A tryptophan on one of the target's strands stood out at the binding site, among glycines, a proline and a second tryptophan. The target was the transcription elongation factor GreAB from Pseudoalteromonas phenolica, or possibly one domain of it, and the binder was a 90-residue helical miniprotein.

Target sequence: MNKQHFIEHLKFALETKLQEAKQAANSARVDATHEQSAAETQYDSLSIESAYLAHGQSERVDDAYRAIKAFDEIYSLNSTETITVGSLLCCENDNERCFWYFIGPAEGGLKLVVKNTPIWVITPSSPLGQLLLNKSLDEAFEWRINSELTEFVITKIL

Starting binder sequence: GLEEVRQRILFDGDAYPLFLERAKALRGSGDPDIDALAAIAAEILVLRANPAPSEAERERHRELRGEAVKGIHNDEFFRRVLDAIRRAQQ

Folding the sequences together gives this model.
Amino acid sequence: MNKQHFIEHLKFALETKLQEAKQAANSARVDATHEQSAAETQYDSLSIESAYLAHGQSERVDDAYRAIKAFDEIYSLNSTETITVGSLLCCENDNERCFWYFIGPAEGGLKLVVKNTPIWVITPSSPLGQLLLNKSLDEAFEWRINSELTEFVITKIL
Amino acid sequence: GLEEVRQRILFDGDAYPLFLERAKALRGSGDPDIDALAAIAAEILVLRANPAPSEAERERHRELRGEAVKGIHNDEFFRRVLDAIRRAQQ
Repeated sequence: MNKQHFIEHLKFALETKLQEAKQAANSARVDATHEQSAAETQYDSLSIESAYLAHGQSERVDDAYRAIKAFDEIYSLNSTETITVGSLLCCENDNERCFWYFIGPAEGGLKLVVKNTPIWVITPSSPLGQLLLNKSLDEAFEWRINSELTEFVITKIL
Repeated sequence: GLEEVRQRILFDGDAYPLFLERAKALRGSGDPDIDALAAIAAEILVLRANPAPSEAERERHRELRGEAVKGIHNDEFFRRVLDAIRRAQQ
């Protein structure tokens, strides 16, 4: 995994989210008076944010813009000994399956695929972020996958 | 989908406390498991707000977070919680 290549993909993904948020805000102003798509999209991305996480369309544009600014401030951070903001890390389970995470200042839950490898953004104050922050290479931790508490080892910090 | 919501709550430090506030508001639901989560959420929110927690408070916080995460990973229960939150947000 190349960290600079990942950062380039991340910048593109964040800009794409901003443009999509702008388009959604503009479409909502033109869109008429109908609520039928919310019912049909109960568990899709937009319905989830509207129903469960409660952001309006203009707030989503502001959030996307602030995310870009926050990430710009951390791309130069480079710690390979302990997990901190700006770390790109790999955790391996008992089956030697590797799970990649990036500790970012925003956009927790954002998923990227770089050369067929999925990478998730995690923020420091999230449940998983709190577990990973300040851990070192070769440290173990427990986390749930598919309802099962599973042991992981930190094998790479980039 | 449900996995996307779970990942957002567990990976995003802005989504997590918002979920906790919504879960806390379910207090008195009549579902004993949801009421337990509401109580856990309320205590986590108090513990998160303390800028200088004692060692005992940090340990209590870790315990409660583990219980909340366990509930979030139970698909049937998590769906019931999300549906209850949706209904409460008129």

All structures and effects described here were computational predictions, not measurements. The starting design was the first running best, and residues belong to the binder unless identified as the target's.

## Variant 1

With D12S, K70E and D83L, the binder was predicted to bind far more weakly than the running best. Loop residue 12 still lay against target G108, and position 83 stayed clear of the target. In helix 4, E70 replaced a like-charge pairing with a salt bridge to target R144, yet the binder shifted position. These contacts did not explain the loss, and the edits were dropped.

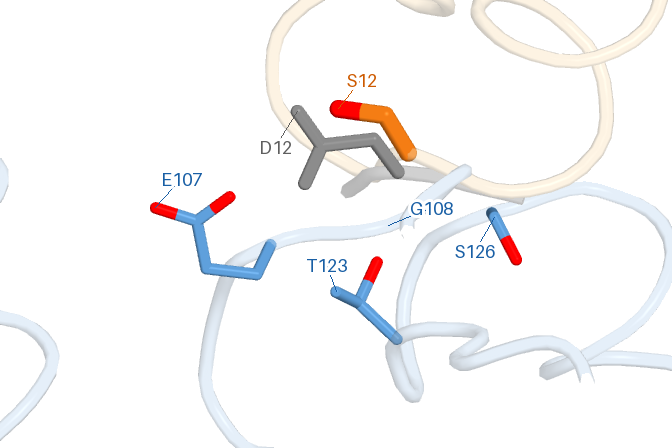
D12S near target E107, G108, T123 and S126, with the old side chain gray, the new one orange and target residues blue. Each close-up shows one of several predicted models, with close polar atoms joined by dashes; the text counts only contacts that most of the models share.

## Variant 2

E4Q, F11N and R65K rendered the modelled binder far less sticky toward the target. At the end of helix 1, F11 had nestled among target G108, G109, W120, I122 and L128. Asparagine kept the backbone hydrogen bonds to target T123 and S126 but lost target G109, W120 and L128. K65 gave up target P127, Q4 only grazed target E49, and the binder moved. Lost nonpolar burial was a likely cause, and nothing was kept.

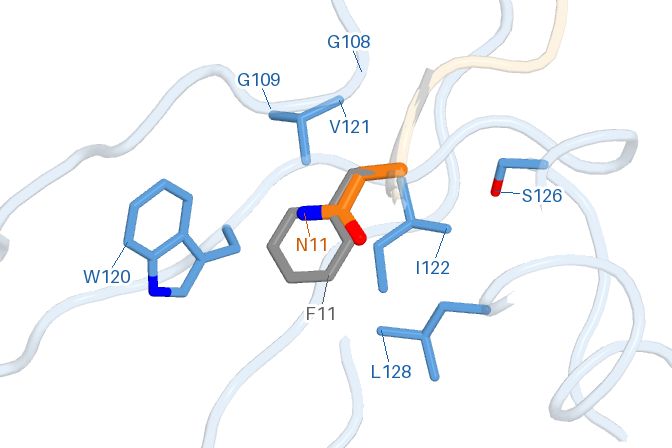
F11N among target G108, G109, W120, I122 and L128.

## Variant 3

The predicted effect of L10Q and H73W on affinity was detrimental. In helix 1, Q10 preserved the backbone bonds to target S126 and L128 and still met target W143, but it lost target P127. W73 spread along target residues 144 to 147, trading a hydrogen bond to target S147 for one to the backbone of target R144. A polar amide probably suited the proline and tryptophan rings less well than leucine, though either edit could have been responsible. Both were dropped.

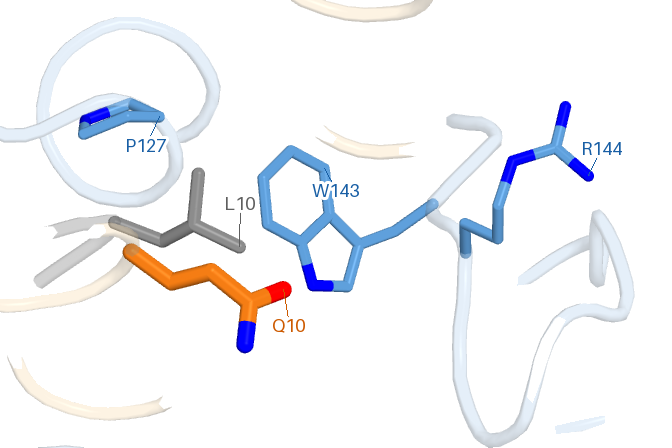
L10Q beside target P127, W143 and R144.

## Variant 4

The G1S and Y16W edits left predicted affinity about where it was. Residue 1 stayed off the target, and in helix 2 tryptophan rested on target P127 as tyrosine had, suggesting that either ring could cover the proline. R48 lost its hydrogen bond to the backbone of target S125. The running best stood.

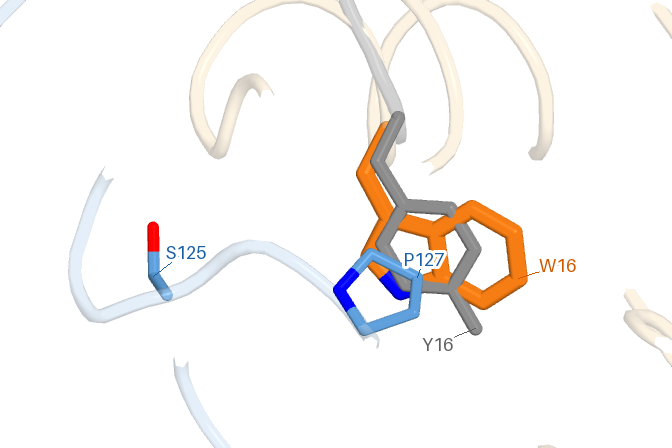
Y16W beside target S125 and P127.

## Variant 5

For V69S and L82A, the computed consequence for complex formation was a large loss. V69 in helix 4 had leaned on target W143, which the small, polar serine hardly reached. A82 only brushed target L46. The binder settled differently, bringing L2 and V5 against target L46 and taking R65 off target P127. Poorer cover of the tryptophan may have contributed, as may a cavity left by L82A. Neither edit was retained.

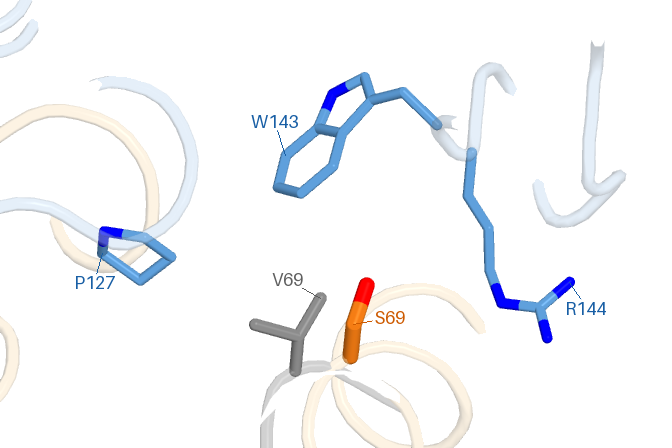
V69S near target P127, W143 and R144.

## Variant 6

The binder carrying D12K, A15I and R86H was expected to bind far more weakly than the running best. D12 had touched target G108 and R86 had touched target Q42, while A15 had no lasting contact. The variant could not be placed reliably on the target, so there were no new contacts to explain the result. It was set aside.

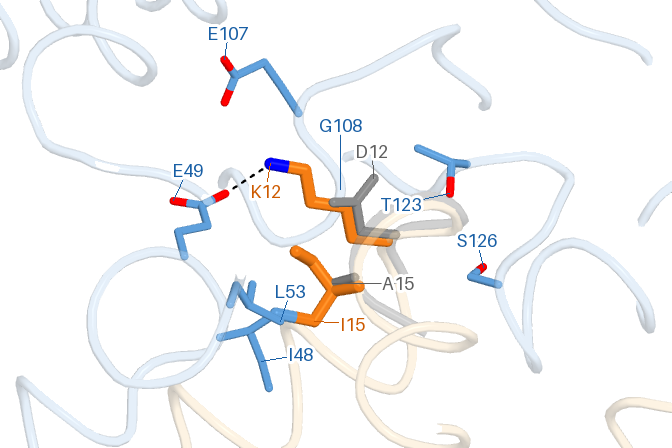
D12K and A15I with target I48, E49, L53, E107 and G108.

## Variant 7

V5L and I9L made the binder stickier in the predictions. In helix 1, V5 had only skimmed target I48, and I9 had skimmed target P127. Both leucines now pressed against target I48. Leucine reaches farther than valine and favors a helix more than either β-branched residue, so better nonpolar contact and a steadier helix were both plausible reasons. The pair was carried forward as the running best.

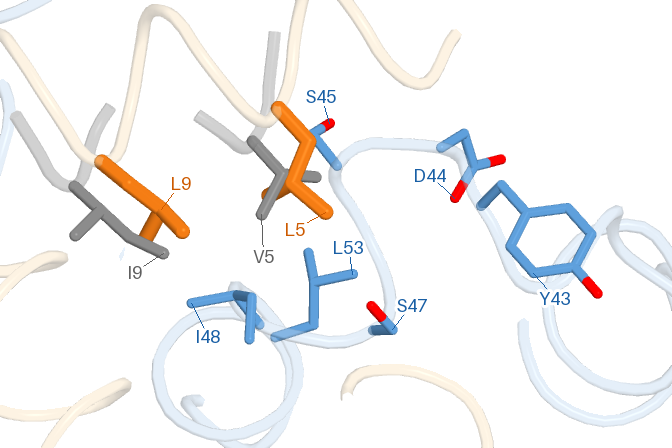
V5L and I9L near target Y43, S45, I48 and L53.

## Variant 8

The expected effect of E4K and R8Y on affinity was unfavorable. R8 in helix 1 had formed a salt bridge with target E49, which the uncharged tyrosine only grazed. K4 came near target E40 and D44 without pairing firmly. In helix 5, D83 and R86 lost target Y43 and Q42, while D12 gained a hydrogen bond to target G108 and L18 met target L53. The broken salt bridge was one possible cause, and the edits were discarded.

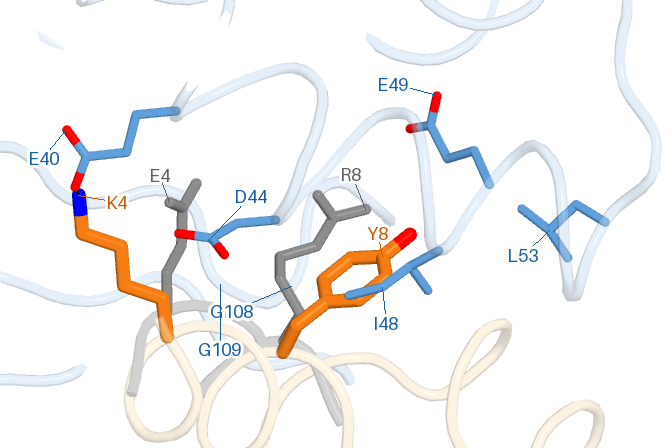
R8Y and E4K near target E40, D44, E49, L53 and G108.

## Variant 9

L10Y and R22I severely compromised predicted affinity. L10 had fitted against target P127 and W143, whereas R22 in helix 2 had scarcely reached target A51. No trustworthy bound arrangement emerged. Tyrosine may have been too bulky for the leucine's place, but no contacts were available to confirm this. The running best was unchanged.

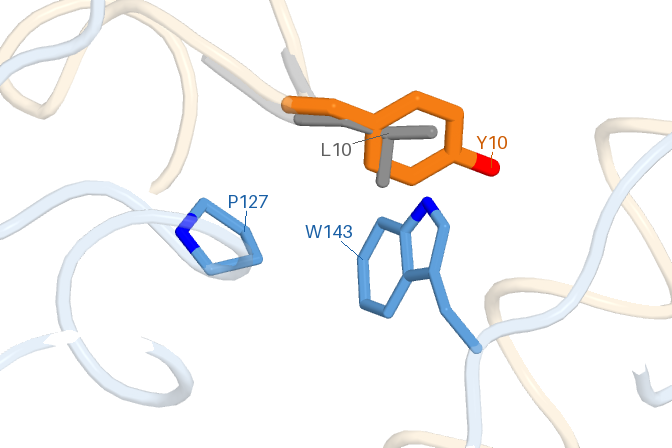
L10Y with target P127 and W143.

## Variant 10

L5V, L18D and R48K brought a large loss in modelled complex formation. Returning to valine removed the contact with target I48, and D18 lost the leucine's faint touch on target A51 and Y52. In helix 3, K48 failed to keep arginine's hydrogen bond to the backbone of target S125. The binder shifted, breaking the salt bridge between R8 and target E49. The result fitted a benefit from L5 without isolating it, and the edits were dropped.

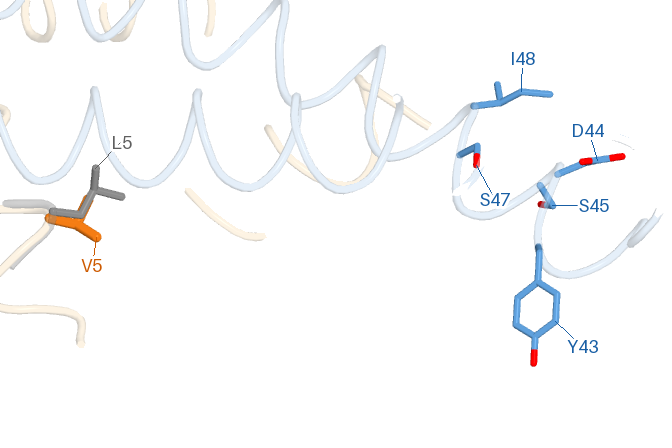
L5V near target Y43, D44, S45 and I48.

## Variant 11

With G1S, R48E and K70A, the binder was predicted to bind about as strongly as the running best. S1 lost only glancing contacts. E48 exchanged the hydrogen bond to target S125 for one to target Q130, which R65 also engaged. A70 removed the like charge near target R144 along with most of the contact. Both positions thus appeared adaptable, but the running best stayed.

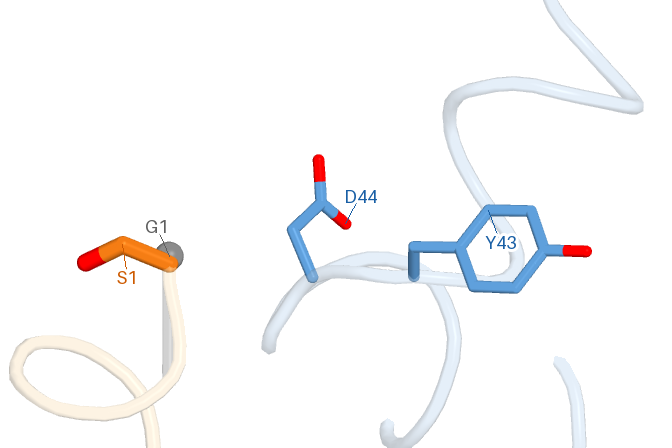
G1S near target Y43 and D44.

## Variant 12

F11L, G13Q and K70Q left the modelled binder much less sticky. L11 retained the backbone bonds and most of phenylalanine's neighbors, losing target Y101. At the start of helix 2, Q13 added hydrogen bonds to the backbones of target P105 and S125, while Q70 stayed against target R144. Elsewhere, L5 lost target I48 and helix 5 lost target Q42 and Y43. The missing ring, or crowding where glycine had been, might have outweighed the new bonds. None of the edits was kept.

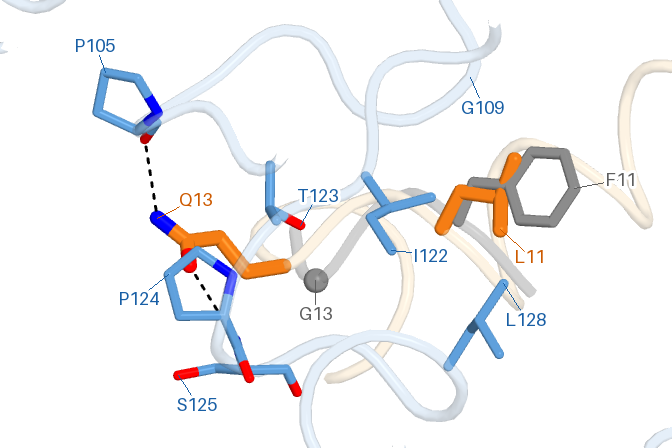
F11L and G13Q among target P105, G109, I122, T123, S125 and L128.

## Variant 13

The computed effect of F11Y, Y16W and P17R on affinity was beneficial. Y11 kept an aromatic ring among target G108, G109, W120, I122 and L128, with its backbone bonds intact, though it lost target Y101. W16 covered target P127, and R17 stayed off the target. D12 gained a hydrogen bond to target G108 and R48 an additional one to target S125, while helix 5 lost target Q42 and Y43. Y16W had made little difference in variant 4, hinting at the other edits without separating them. All three entered the new running best.

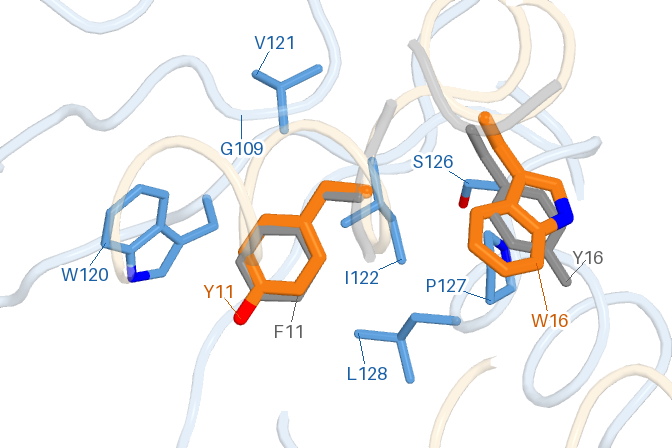
F11Y and Y16W among target G109, W120, I122, S126, P127 and L128.

## Variant 14

The L10M and F19E edits spared predicted affinity. Methionine reproduced leucine's contacts with target P127 and W143, consistent with a place for a flexible, nonpolar side chain. E19 in helix 2 lost only a faint touch on target L53. The binder shifted, and Y11 exchanged target G108 for target Y101. With no clear gain, neither edit was adopted.

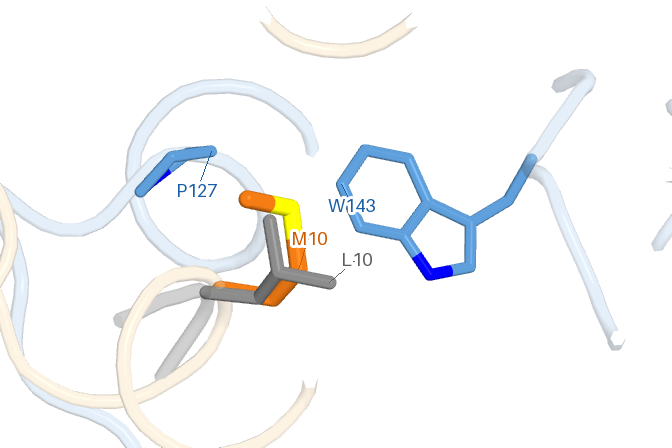
L10M beside target P127 and W143.

## Variant 15

For L10G, V69W and I85F, the predicted consequence for complex formation was a steep loss. G10 kept its backbone bonds but had no side chain to meet target P127 and W143. W69 touched both, as valine had, and F85 lost a slight contact with target Y52. A new hydrogen bond from E3 to target N146 did not compensate. The emptied space at position 10 was a likely cause, though the bulk of W69 may also have mattered. The edits were dropped.

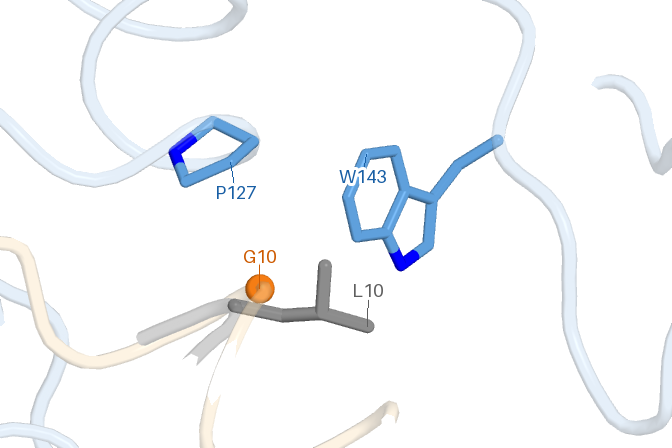
L10G beside target P127 and W143.

## Variant 16

The binder with L18F and Q89W was expected to bind about as well as the running best. Residue 18 stayed marginal, brushing target Y52 instead of target L53. At the end of helix 5, W89 gave up glutamine's hydrogen bond to the backbone of target Y52. That peripheral bond seemed to matter little, and the running best stood.

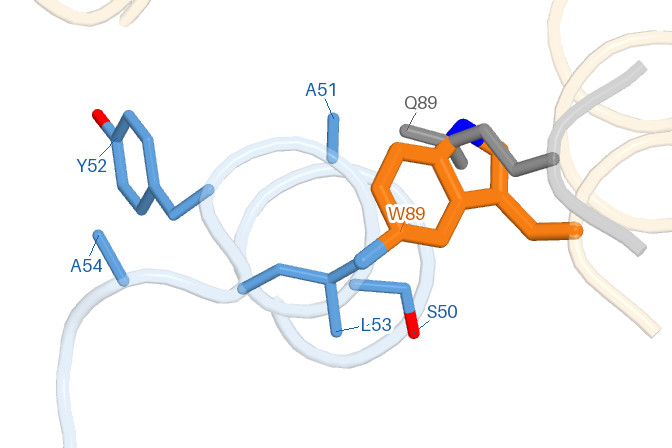
Q89W near target A51, Y52 and L53.

## Variant 17

L5I, V69I and K70T made the modelled binder no more or less sticky overall. I5 lay against target I48, where leucine had most recently met target E49. I69 kept target P127 and W143, and T70 formed a hydrogen bond with target R144, while D12 lost its bond to target G108. Similar aliphatic side chains appeared interchangeable at positions 5 and 69. The edits were not carried forward.

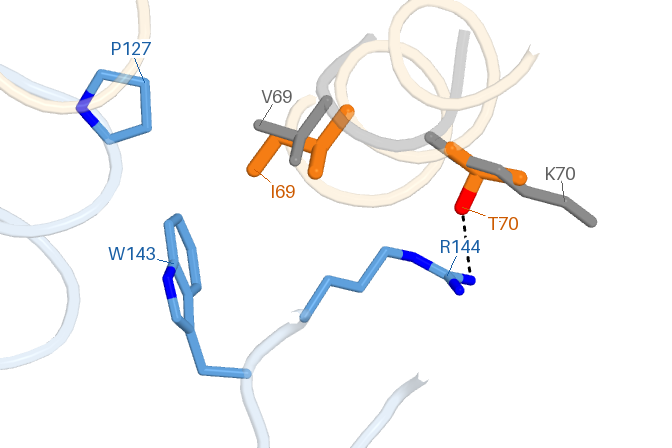
V69I and K70T beside target P127, W143 and R144.

## What the predictions favored

The overall best was variant 13, which carried V5L, I9L, F11Y, Y16W and P17R. It had a confidently modelled interface and was predicted to bind far better than the start.

Final binder sequence: GLEELRQRLLYDGDAWRLFLERAKALRGSGDPDIDALAAIAAEILVLRANPAPSEAERERHRELRGEAVKGIHNDEFFRRVLDAIRRAQQ

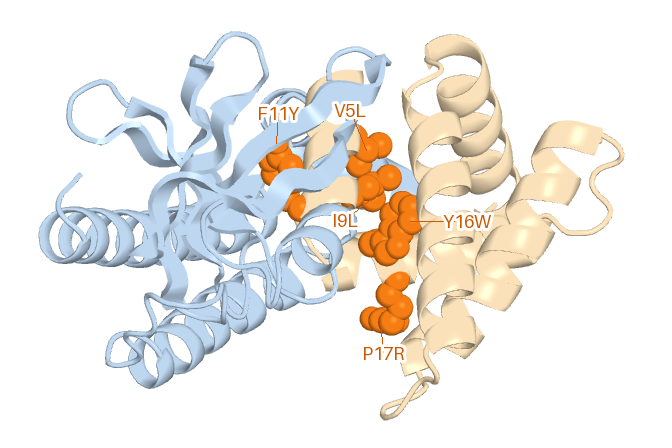
The whole final complex, with the target pale blue, the binder pale orange and side chains that differ from the start as orange spheres.

The predictions favored a binder anchored by positions 10 to 13, whose backbone bonded to target T123, S126 and L128. Position 11 did best with an aromatic ring beside target W120, I122 and L128, and position 10 with leucine or methionine against target P127 and W143. Valine or isoleucine at 69 and an aromatic ring at 16 completed that nonpolar cover. Leucines at 5 and 9 were favored together, near target I48 and E49, with isoleucine tolerated at 5. Positions 48, 70 and 89 accepted quite different side chains.

The changes to avoid, inferred from variants with several edits each, were polar, aromatic or absent side chains at 10, loss of the ring at 11, and serine or tryptophan at 69. Variants replacing R8, D12 or G13 also fared worse. Added hydrogen bonds or a new salt bridge did not reliably improve predicted binding, and the better designs kept the nonpolar center of the interface intact.